Designing a minibinder for the ribonuclease P protein component

A methionine lies among the arginines on one helix of the ribonuclease P protein component from a Dehalococcoidia bacterium. This helix, nearby strands and more basic residues form the site for a 78-residue helical minibinder. Nothing here was measured in a laboratory: all structures and binding effects are computational predictions.

Target sequence: MRDLGDPSGHAGRTPPATPPGRLRRRSEFALVMREGRRARHPLLHLVVRRTGAPGTRIGFSVGKRVGGAVVRNQVKRRLRMIVRGLPWRDGLDIVVLAQPPAAVASFETLSSALTRTSQQARTLESAASGNTPDTGAGRPQ

Starting binder: DDDDLTEDELDKDIEMMYLRSLIKYLIRLKKELKKSKSPKLRARLIRRIEDDVKPTIKEAKEHLRADYPEYAAEIEAQ

Predicted structure:
Amino acid sequence: MRDLGDPSGHAGRTPPATPPGRLRRRSEFALVMREGRRARHPLLHLVVRRTGAPGTRIGFSVGKRVGGAVVRNQVKRRLRMIVRGLPWRDGLDIVVLAQPPAAVASFETLSSALTRTSQQARTLESAASGNTPDTGAGRPQ
Amino acid sequence: DDDDLTEDELDKDIEMMYLRSLIKYLIRLKKELKKSKSPKLRARLIRRIEDDVKPTIKEAKEHLRADYPEYAAEIEAQ
Repeated sequence: MRDLGDPSGHAGRTPPATPPGRLRRRSEFALVMREGRRARHPLLHLVVRRTGAPGTRIGFSVGKRVGGAVVRNQVKRRLRMIVRGLPWRDGLDIVVLAQPPAAVASFETLSSALTRTSQQARTLESAASGNTPDTGAGRPQ
Repeated sequence: DDDDLTEDELDKDIEMMYLRSLIKYLIRLKKELKKSKSPKLRARLIRRIEDDVKPTIKEAKEHLRADYPEYAAEIEAQ
């Protein structure tokens, strides 16, 4: 019956951007840092781990070098807003480490930085497959 | 346990974890370079070491020293 759910064979129907979950626990960050692959941009670094589990989760690190508490909270809010709008691949744990220039970047510049770095790290759906071999670590640790 | 950490304590831990992982990765890349004979693979490894991993380690140490000077001995032990 069509109303019971479609077979998986015809997939061109739903591009919903399910918002990613959050990494919050020290142990979750530790696993990503130990096993993840890196992508670097002047405004931010990504560390990406393939998990083998459904869902994608994103955690943030915005240290004192970025600014005072107000600035750090602003950067975190903008990064959270940006990640909710991106078409993440499934099965990833990702840590975003903001760098000092993120404090003074426009929202558009920060959004472009995160999008480009996420494409370089091969973490987005529908991205062109133009990634070069020169992406970050190139291999999991 | 992990839920008891302040944001600053967690952030310091994350940055130290990142530094440790970068240093381990650098060691692995240097070992791979020593074993490699392919000019293309060697060039790729050298670029990754010199243009990505070493500068990132330097930046991570600088940031940790600036943010957490009271932990200077721990940072230098990395």

The binder's first helix lies across the target's F29 and M33, while its second reaches R40 and R65. Every mutation is in the binder, and each design is compared with the baseline, the best design up to that point.

1. Is Y25T/D52L likely to gain or lose affinity? It is predicted to lose a great deal. On the binder's second helix, D52 forms a salt bridge with the target's R40, which leucine only grazes. T25 gains a hydrogen bond to the target's R38, where tyrosine had no stable contact. The lost charge pair is the likelier cause, though the mutations are not separated.

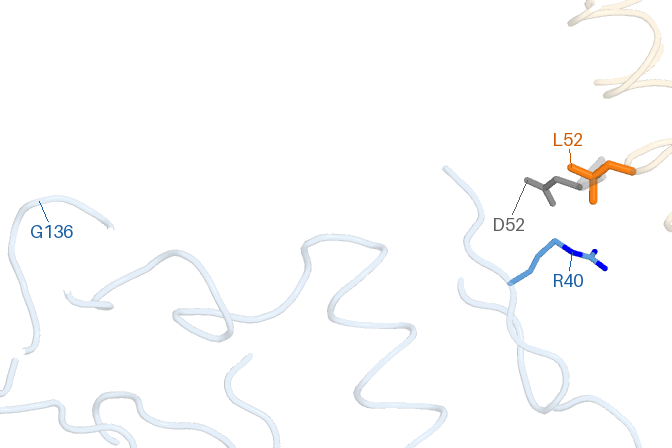
D52L near the target's R40 and G136, with the old side chain gray, the new one orange and target residues blue. Only one of the repeated predictions is pictured each time, with dashes for its possible hydrogen bonds; the text follows the consensus of the predictions, so the two can differ.

2. Does S21F/K24R leave binding unchanged? No, predicted binding goes up. On the first helix, the small S21 scarcely reaches the target, whereas phenylalanine rests against its M33, R38 and V47. The binder's R24 adds a hydrogen bond to the M33 backbone that lysine did not make. Filling this partly nonpolar space plausibly helps, but either mutation could be responsible. This design becomes the baseline.

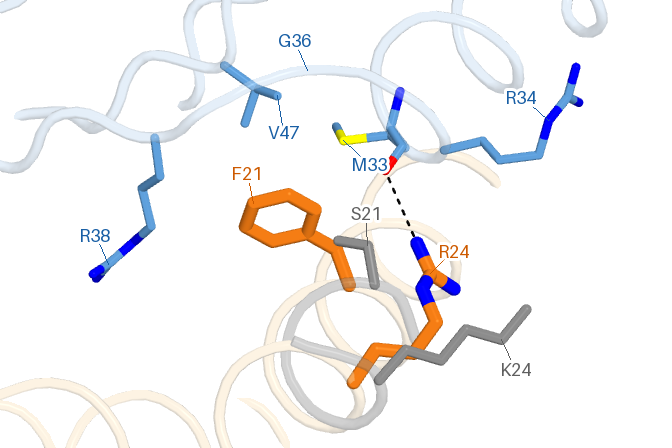
S21F/K24R with the target's M33, R34, G36, R38 and V47.

3. Does D3M/Y68D make a better or a worse binder? Neither; it is predicted to stay comparable. Both positions lie in loops. Methionine gives up D3's salt bridge to the target's R25, and aspartate loses Y68's contact with its K64. These peripheral contacts seem dispensable, although new ones elsewhere may compensate. The baseline stays.

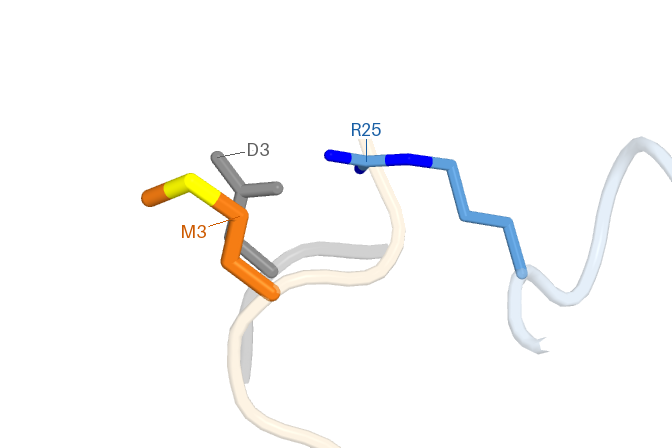
D3M beside the target's R25.

4. Is the D51E/Y71L version a better binder than the baseline? Yes, it is predicted to be better. Neither position, on the second and third helices respectively, contacts the target consistently before or after. The binder's E59 gains a salt bridge to the target's R65, but the contacts give no direct explanation. Both mutations are carried forward, joining S21F/K24R in the baseline.

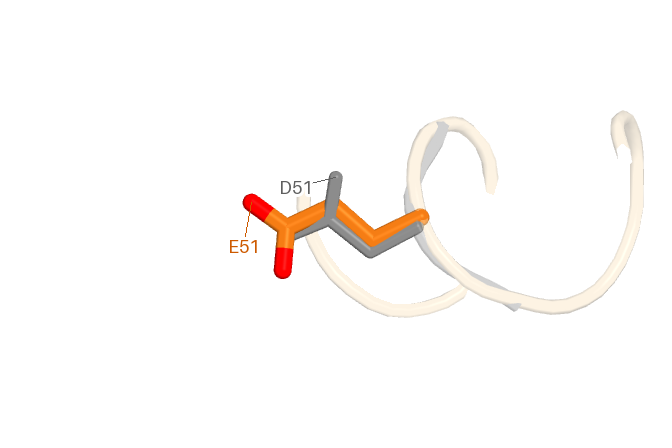
D51E, with no target residue close enough to draw.

5. What consequence does D11N/E15Q have for binding? Essentially none is predicted. On the first helix, D11 loses its salt bridge to the target's K76, and E15 its hydrogen bond to the G63 backbone. Both new amides hydrogen-bond to the target's S61, and N11 also to the V62 backbone, so neutral polar groups appear to serve equally well. The baseline stays.

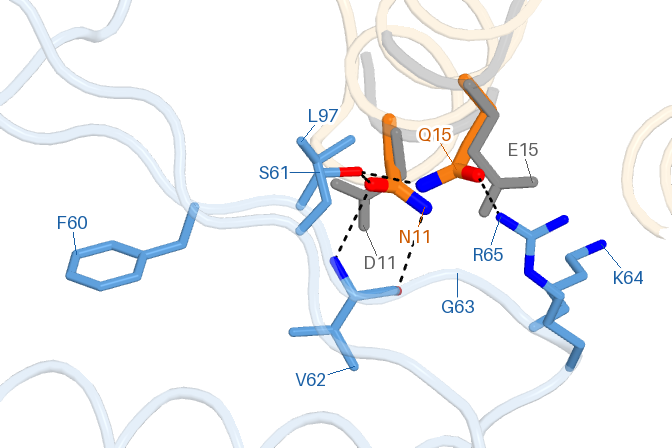
D11N/E15Q with target residues including S61, V62 and G63.

6. With L5Q/D13T swapped in, does the binder hold on any differently? Not really; the modelled hold is much as before. Glutamine in the opening loop drops L5's contact with the target's R26, and threonine touches that arginine without D13's salt bridge. The binder's E59 also loses its bridge to the target's R65, suggesting that neither pairing is essential. The baseline stays.

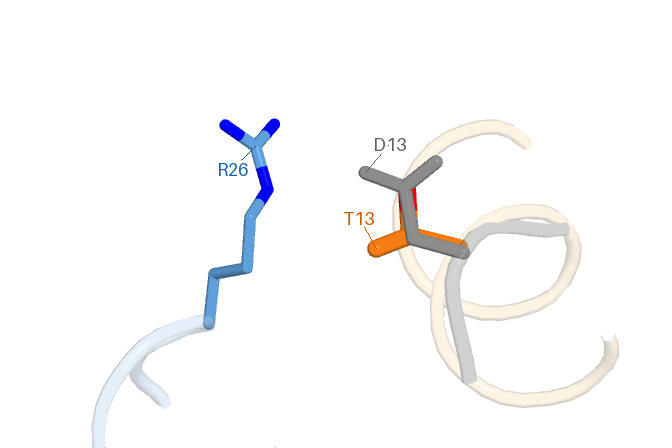
D13T beside the target's R26.

7. Should we expect E15M/Y18R to gain or lose affinity? A large loss is predicted, and no reliable bound arrangement emerges. In the baseline, the binder's Y18 nestles among the target's M33, R38, H45, V47 and L97, hydrogen-bonding to R38 and H45. Arginine would bring positive charge into this partly nonpolar pocket beside R38. That probably matters more than losing E15's hydrogen bond, which design 5 does without.

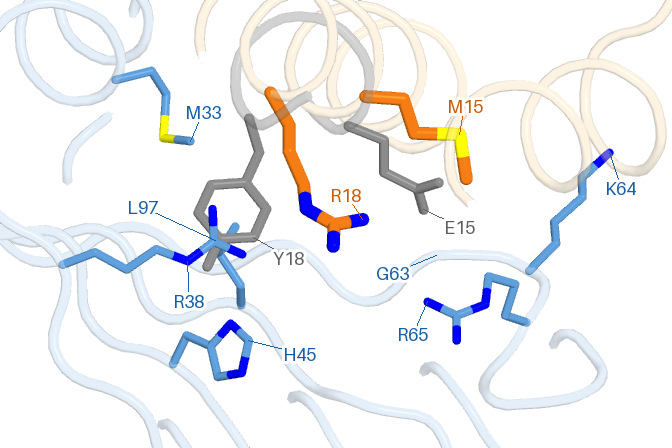
E15M/Y18R with target residues including M33, R38, H45, G63 and L97.

8. Is binding unchanged by D3N/L5F? Yes, as far as the prediction can tell. The binder's D3 pairs with the target's R25 and its L5 touches R26, but neither replacement keeps a lasting contact. Together with designs 3 and 6, this suggests that the opening loop contributes little. The baseline stays.

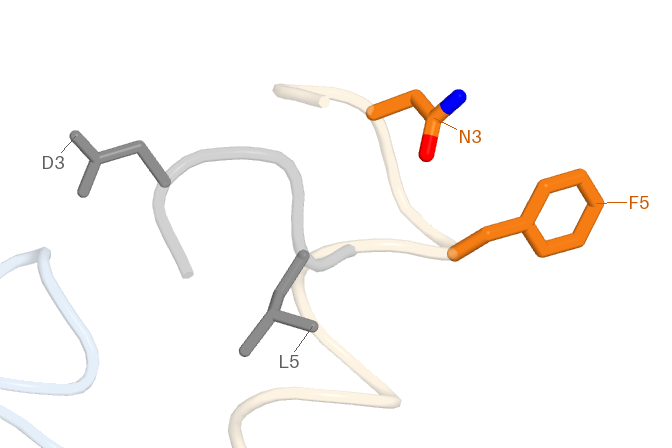
D3N/L5F, with the old binder laid onto the new pose and no target residue close enough to draw.

9. Is the binder better or worse with L22K/V53I? It is predicted to be much worse, with no dependable placement on the target. The binder's L22 lies against the target's R38, which V53 on the second helix only brushes. Lysine would put like charge beside that arginine, a plausible cause, although crowding by the larger isoleucine cannot be excluded.

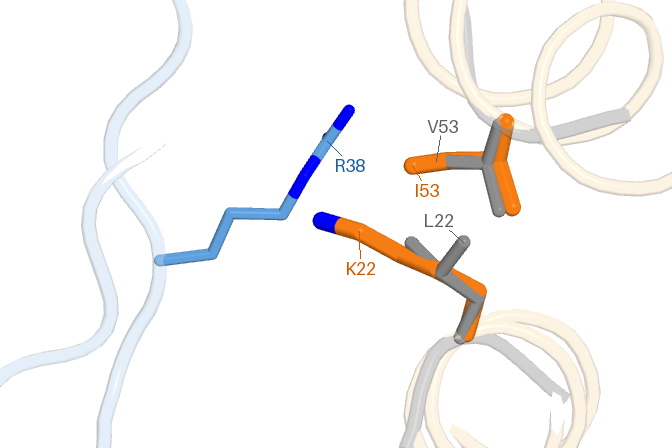
L22K/V53I laid onto the earlier design's pose, beside the target's R38.

10. Does D11M/Y68N outperform the baseline? No, they are predicted to be on par. Methionine trades D11's salt bridge with the target's K76 for contact with its S61, and asparagine lets go of the target's K64. Position 11 thus seems to accept nonpolar as well as polar side chains. The baseline stays.

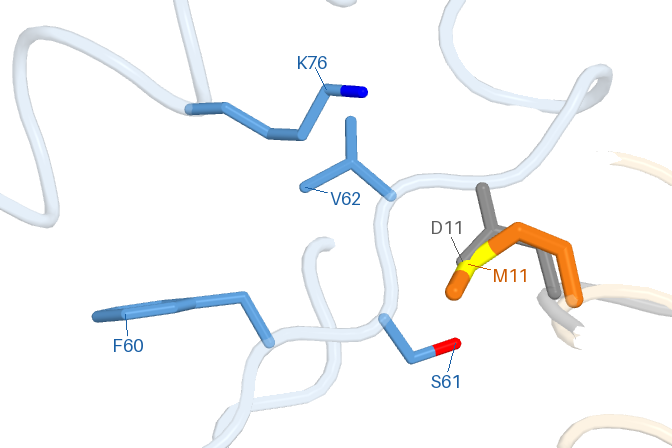
D11M with the target's F60, S61, V62 and K76.

11. What does D52Q/Y68E do to binding? Predicted binding becomes much weaker. The baseline's D52 forms salt bridges with the target's R38 and R40; glutamine still touches R40 but has no charge to pair. E68 loses contact with the target's K64, as other replacements there do harmlessly. Read alongside design 1, this points to the negative charge at position 52.

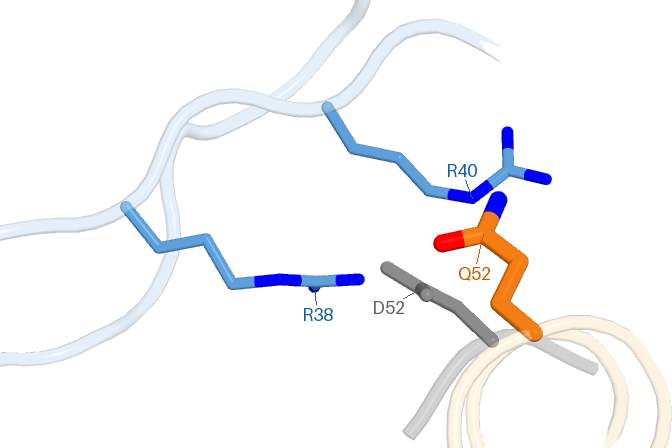
D52Q beside the target's R38 and R40.

12. Does L10W/H63Q change the binder's hold? Yes, the modelled hold weakens. Tryptophan keeps L10's contacts with the target's R26 and F29 and extends to the target's R24 and R25. On the second helix, glutamine stays against the target's R65 but loses H63's hydrogen bond. The missing bond or an oversized ring could be responsible; broader contact alone does not ensure a gain.

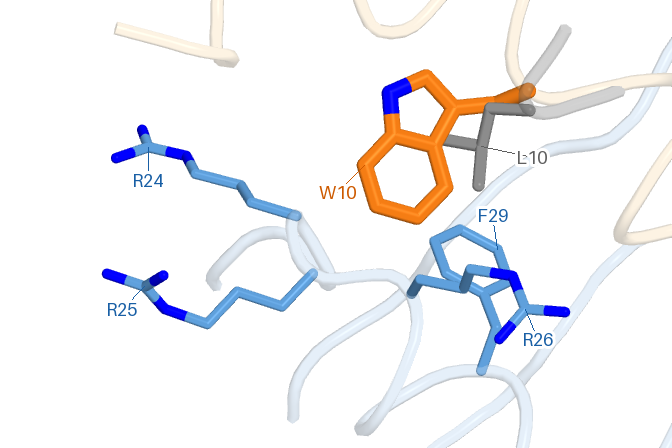
L10W with the target's R24, R25, R26 and F29.

13. Is affinity likely to rise or fall with Y18W/H63Y? It is predicted to fall. Tryptophan occupies the same pocket as Y18 but, lacking the hydroxyl, makes no hydrogen bond to the target's R38 or H45. Y63 touches the target's R65 and P100, yet loses the hydrogen bond to R65, as in design 12. Either polar loss could account for the decline.

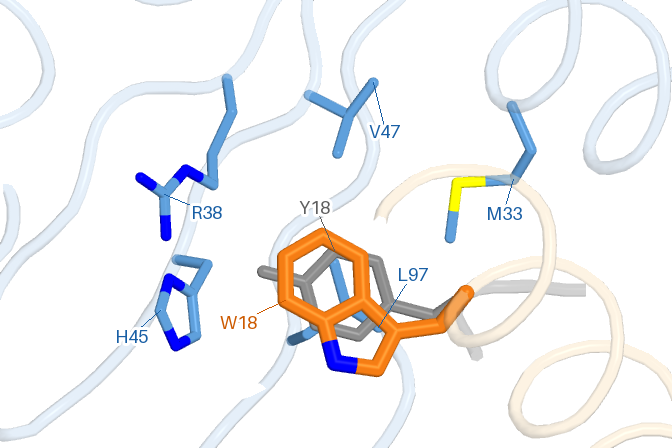
Y18W among the target's M33, R38, H45, V47 and L97.

14. Does M17G/Y25E leave binding as it is? No, predicted binding goes down. The binder's M17 spreads across the target's R26, F29, A30 and M33, whereas glycine only just reaches M33 and may also loosen the first helix. Glutamate loses Y25's contact with the target's R38 and forms no salt bridge in return. Lost packing is a reasonable inference, with the blame undivided.

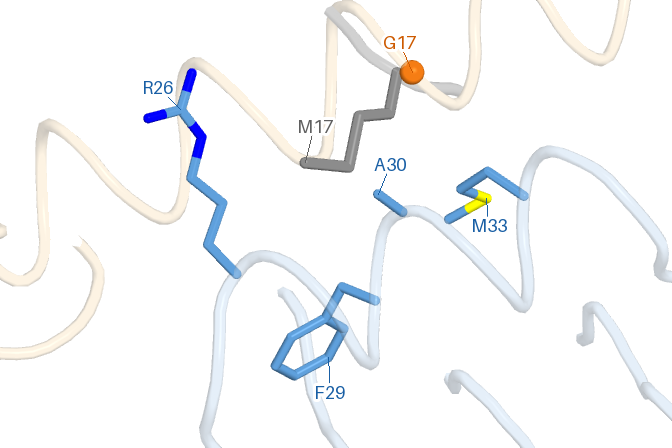
M17G facing the target's R26, F29, A30 and M33.

15. Would Y18V/T56Y give a better or a worse binder? A much worse one is predicted. Of Y18's pocket contacts, the short valine keeps only the target's L97. Tyrosine at 56, where threonine hardly reaches the target, meets its H45 and R65 and hydrogen-bonds to its Q99. These additions apparently cannot make up for a largely vacated pocket.

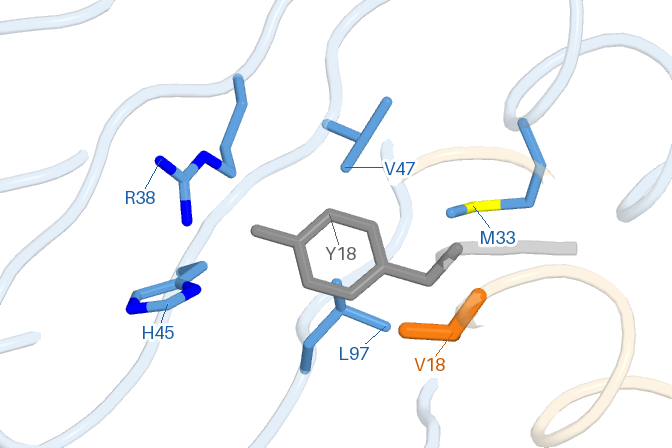
Y18V with the target's M33, R38, H45, V47 and L97.

16. Is the D2N/D11P version better than the baseline? No, it is predicted to be far poorer, and the binder shifts position. N2 gains a backbone hydrogen bond with the target's R24, while P11 touches its G63 and loses D11's bridge to K76. Since asparagine and methionine forgo that bridge harmlessly, proline's tendency to distort a helix is the likelier explanation.

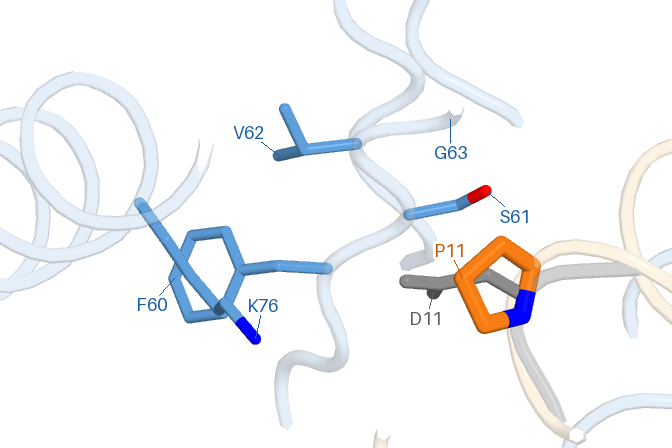
D11P with the target's F60, S61, V62, G63 and K76.

17. How does D13K/E59Q affect binding? No appreciable change is predicted. Lysine replaces D13's salt bridge with like charge against the target's R26, and glutamine abandons E59's bridge to its R65. A flexible lysine can perhaps turn its charge toward water here. The result also argues against the E59 bridge explaining design 4. The baseline stays.

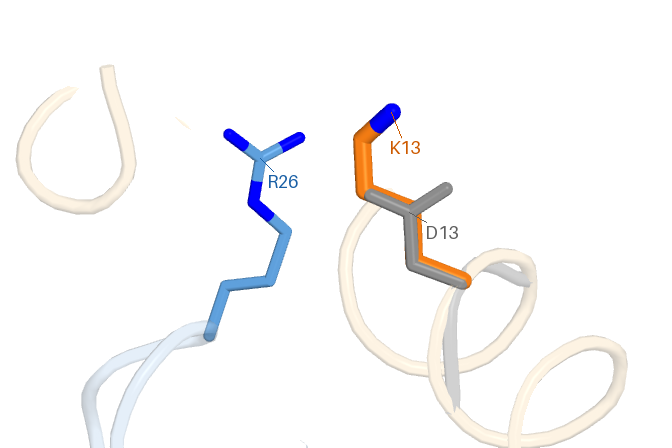
D13K beside the target's R26.

18. With E7H/I14S in place, does the binder hold on differently? Yes, it is predicted to lose much of its hold, and no trustworthy bound arrangement is found. In the baseline, E7 pairs with the target's K76, and I14 sits against its F29 and S61. Small, polar serine would leave the phenylalanine poorly covered, though the loss of E7's charge may contribute too.

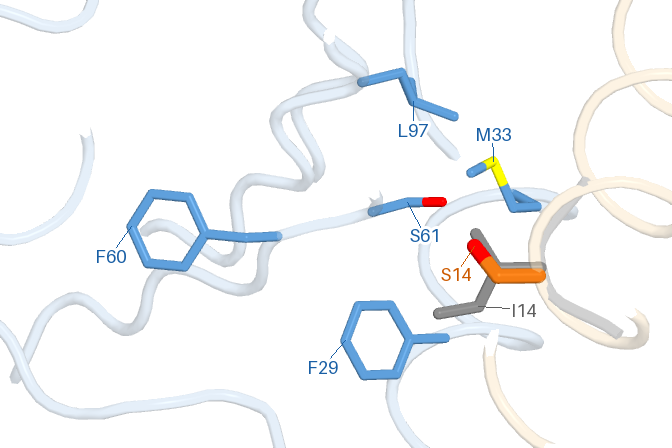
I14S laid onto the earlier design's pose, with the target's F29, M33, F60, S61 and L97.

The best design overall is design 4, carrying S21F/K24R/D51E/Y71L. It is predicted to bind far better than the starting binder, and its interface is modelled with confidence.

Final binder: DDDDLTEDELDKDIEMMYLRFLIRYLIRLKKELKKSKSPKLRARLIRRIEEDVKPTIKEAKEHLRADYPELAAEIEAQ

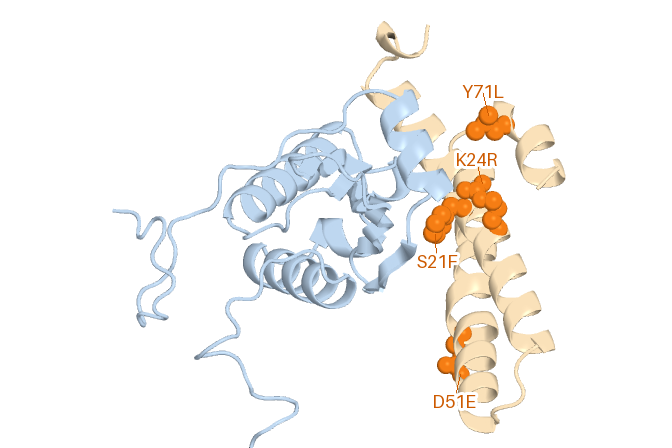
The final complex, with the target pale blue, the binder pale orange and side chains that differ from the start as orange spheres.

Because every design changes two residues, the lessons for single positions are inferences. The predictions favor a first helix that covers the target's F29, M33 and V47 with substantial nonpolar side chains: the binder's L10, I14, M17 and F21. They favor tyrosine at 18, which both fills its pocket and hydrogen-bonds to the target's R38 and H45. Around this core they favor leucine at 22, arginine at 24 reaching the target's M33 backbone, an acid at 52 for the target's R38 and R40, and probably histidine at 63 for its R65. E51 and L71 are favored as a pair, for reasons the contacts leave open.

Although the target is rich in positive charge, the binder's acids at 3, 11, 13, 15 and 59 appear replaceable, as do L5 and Y68. The predictions argue against neutralizing position 52, shrinking 14, 17 or 18, putting proline in the first helix, or placing positive charge at 18 or 22 beside the target's R38.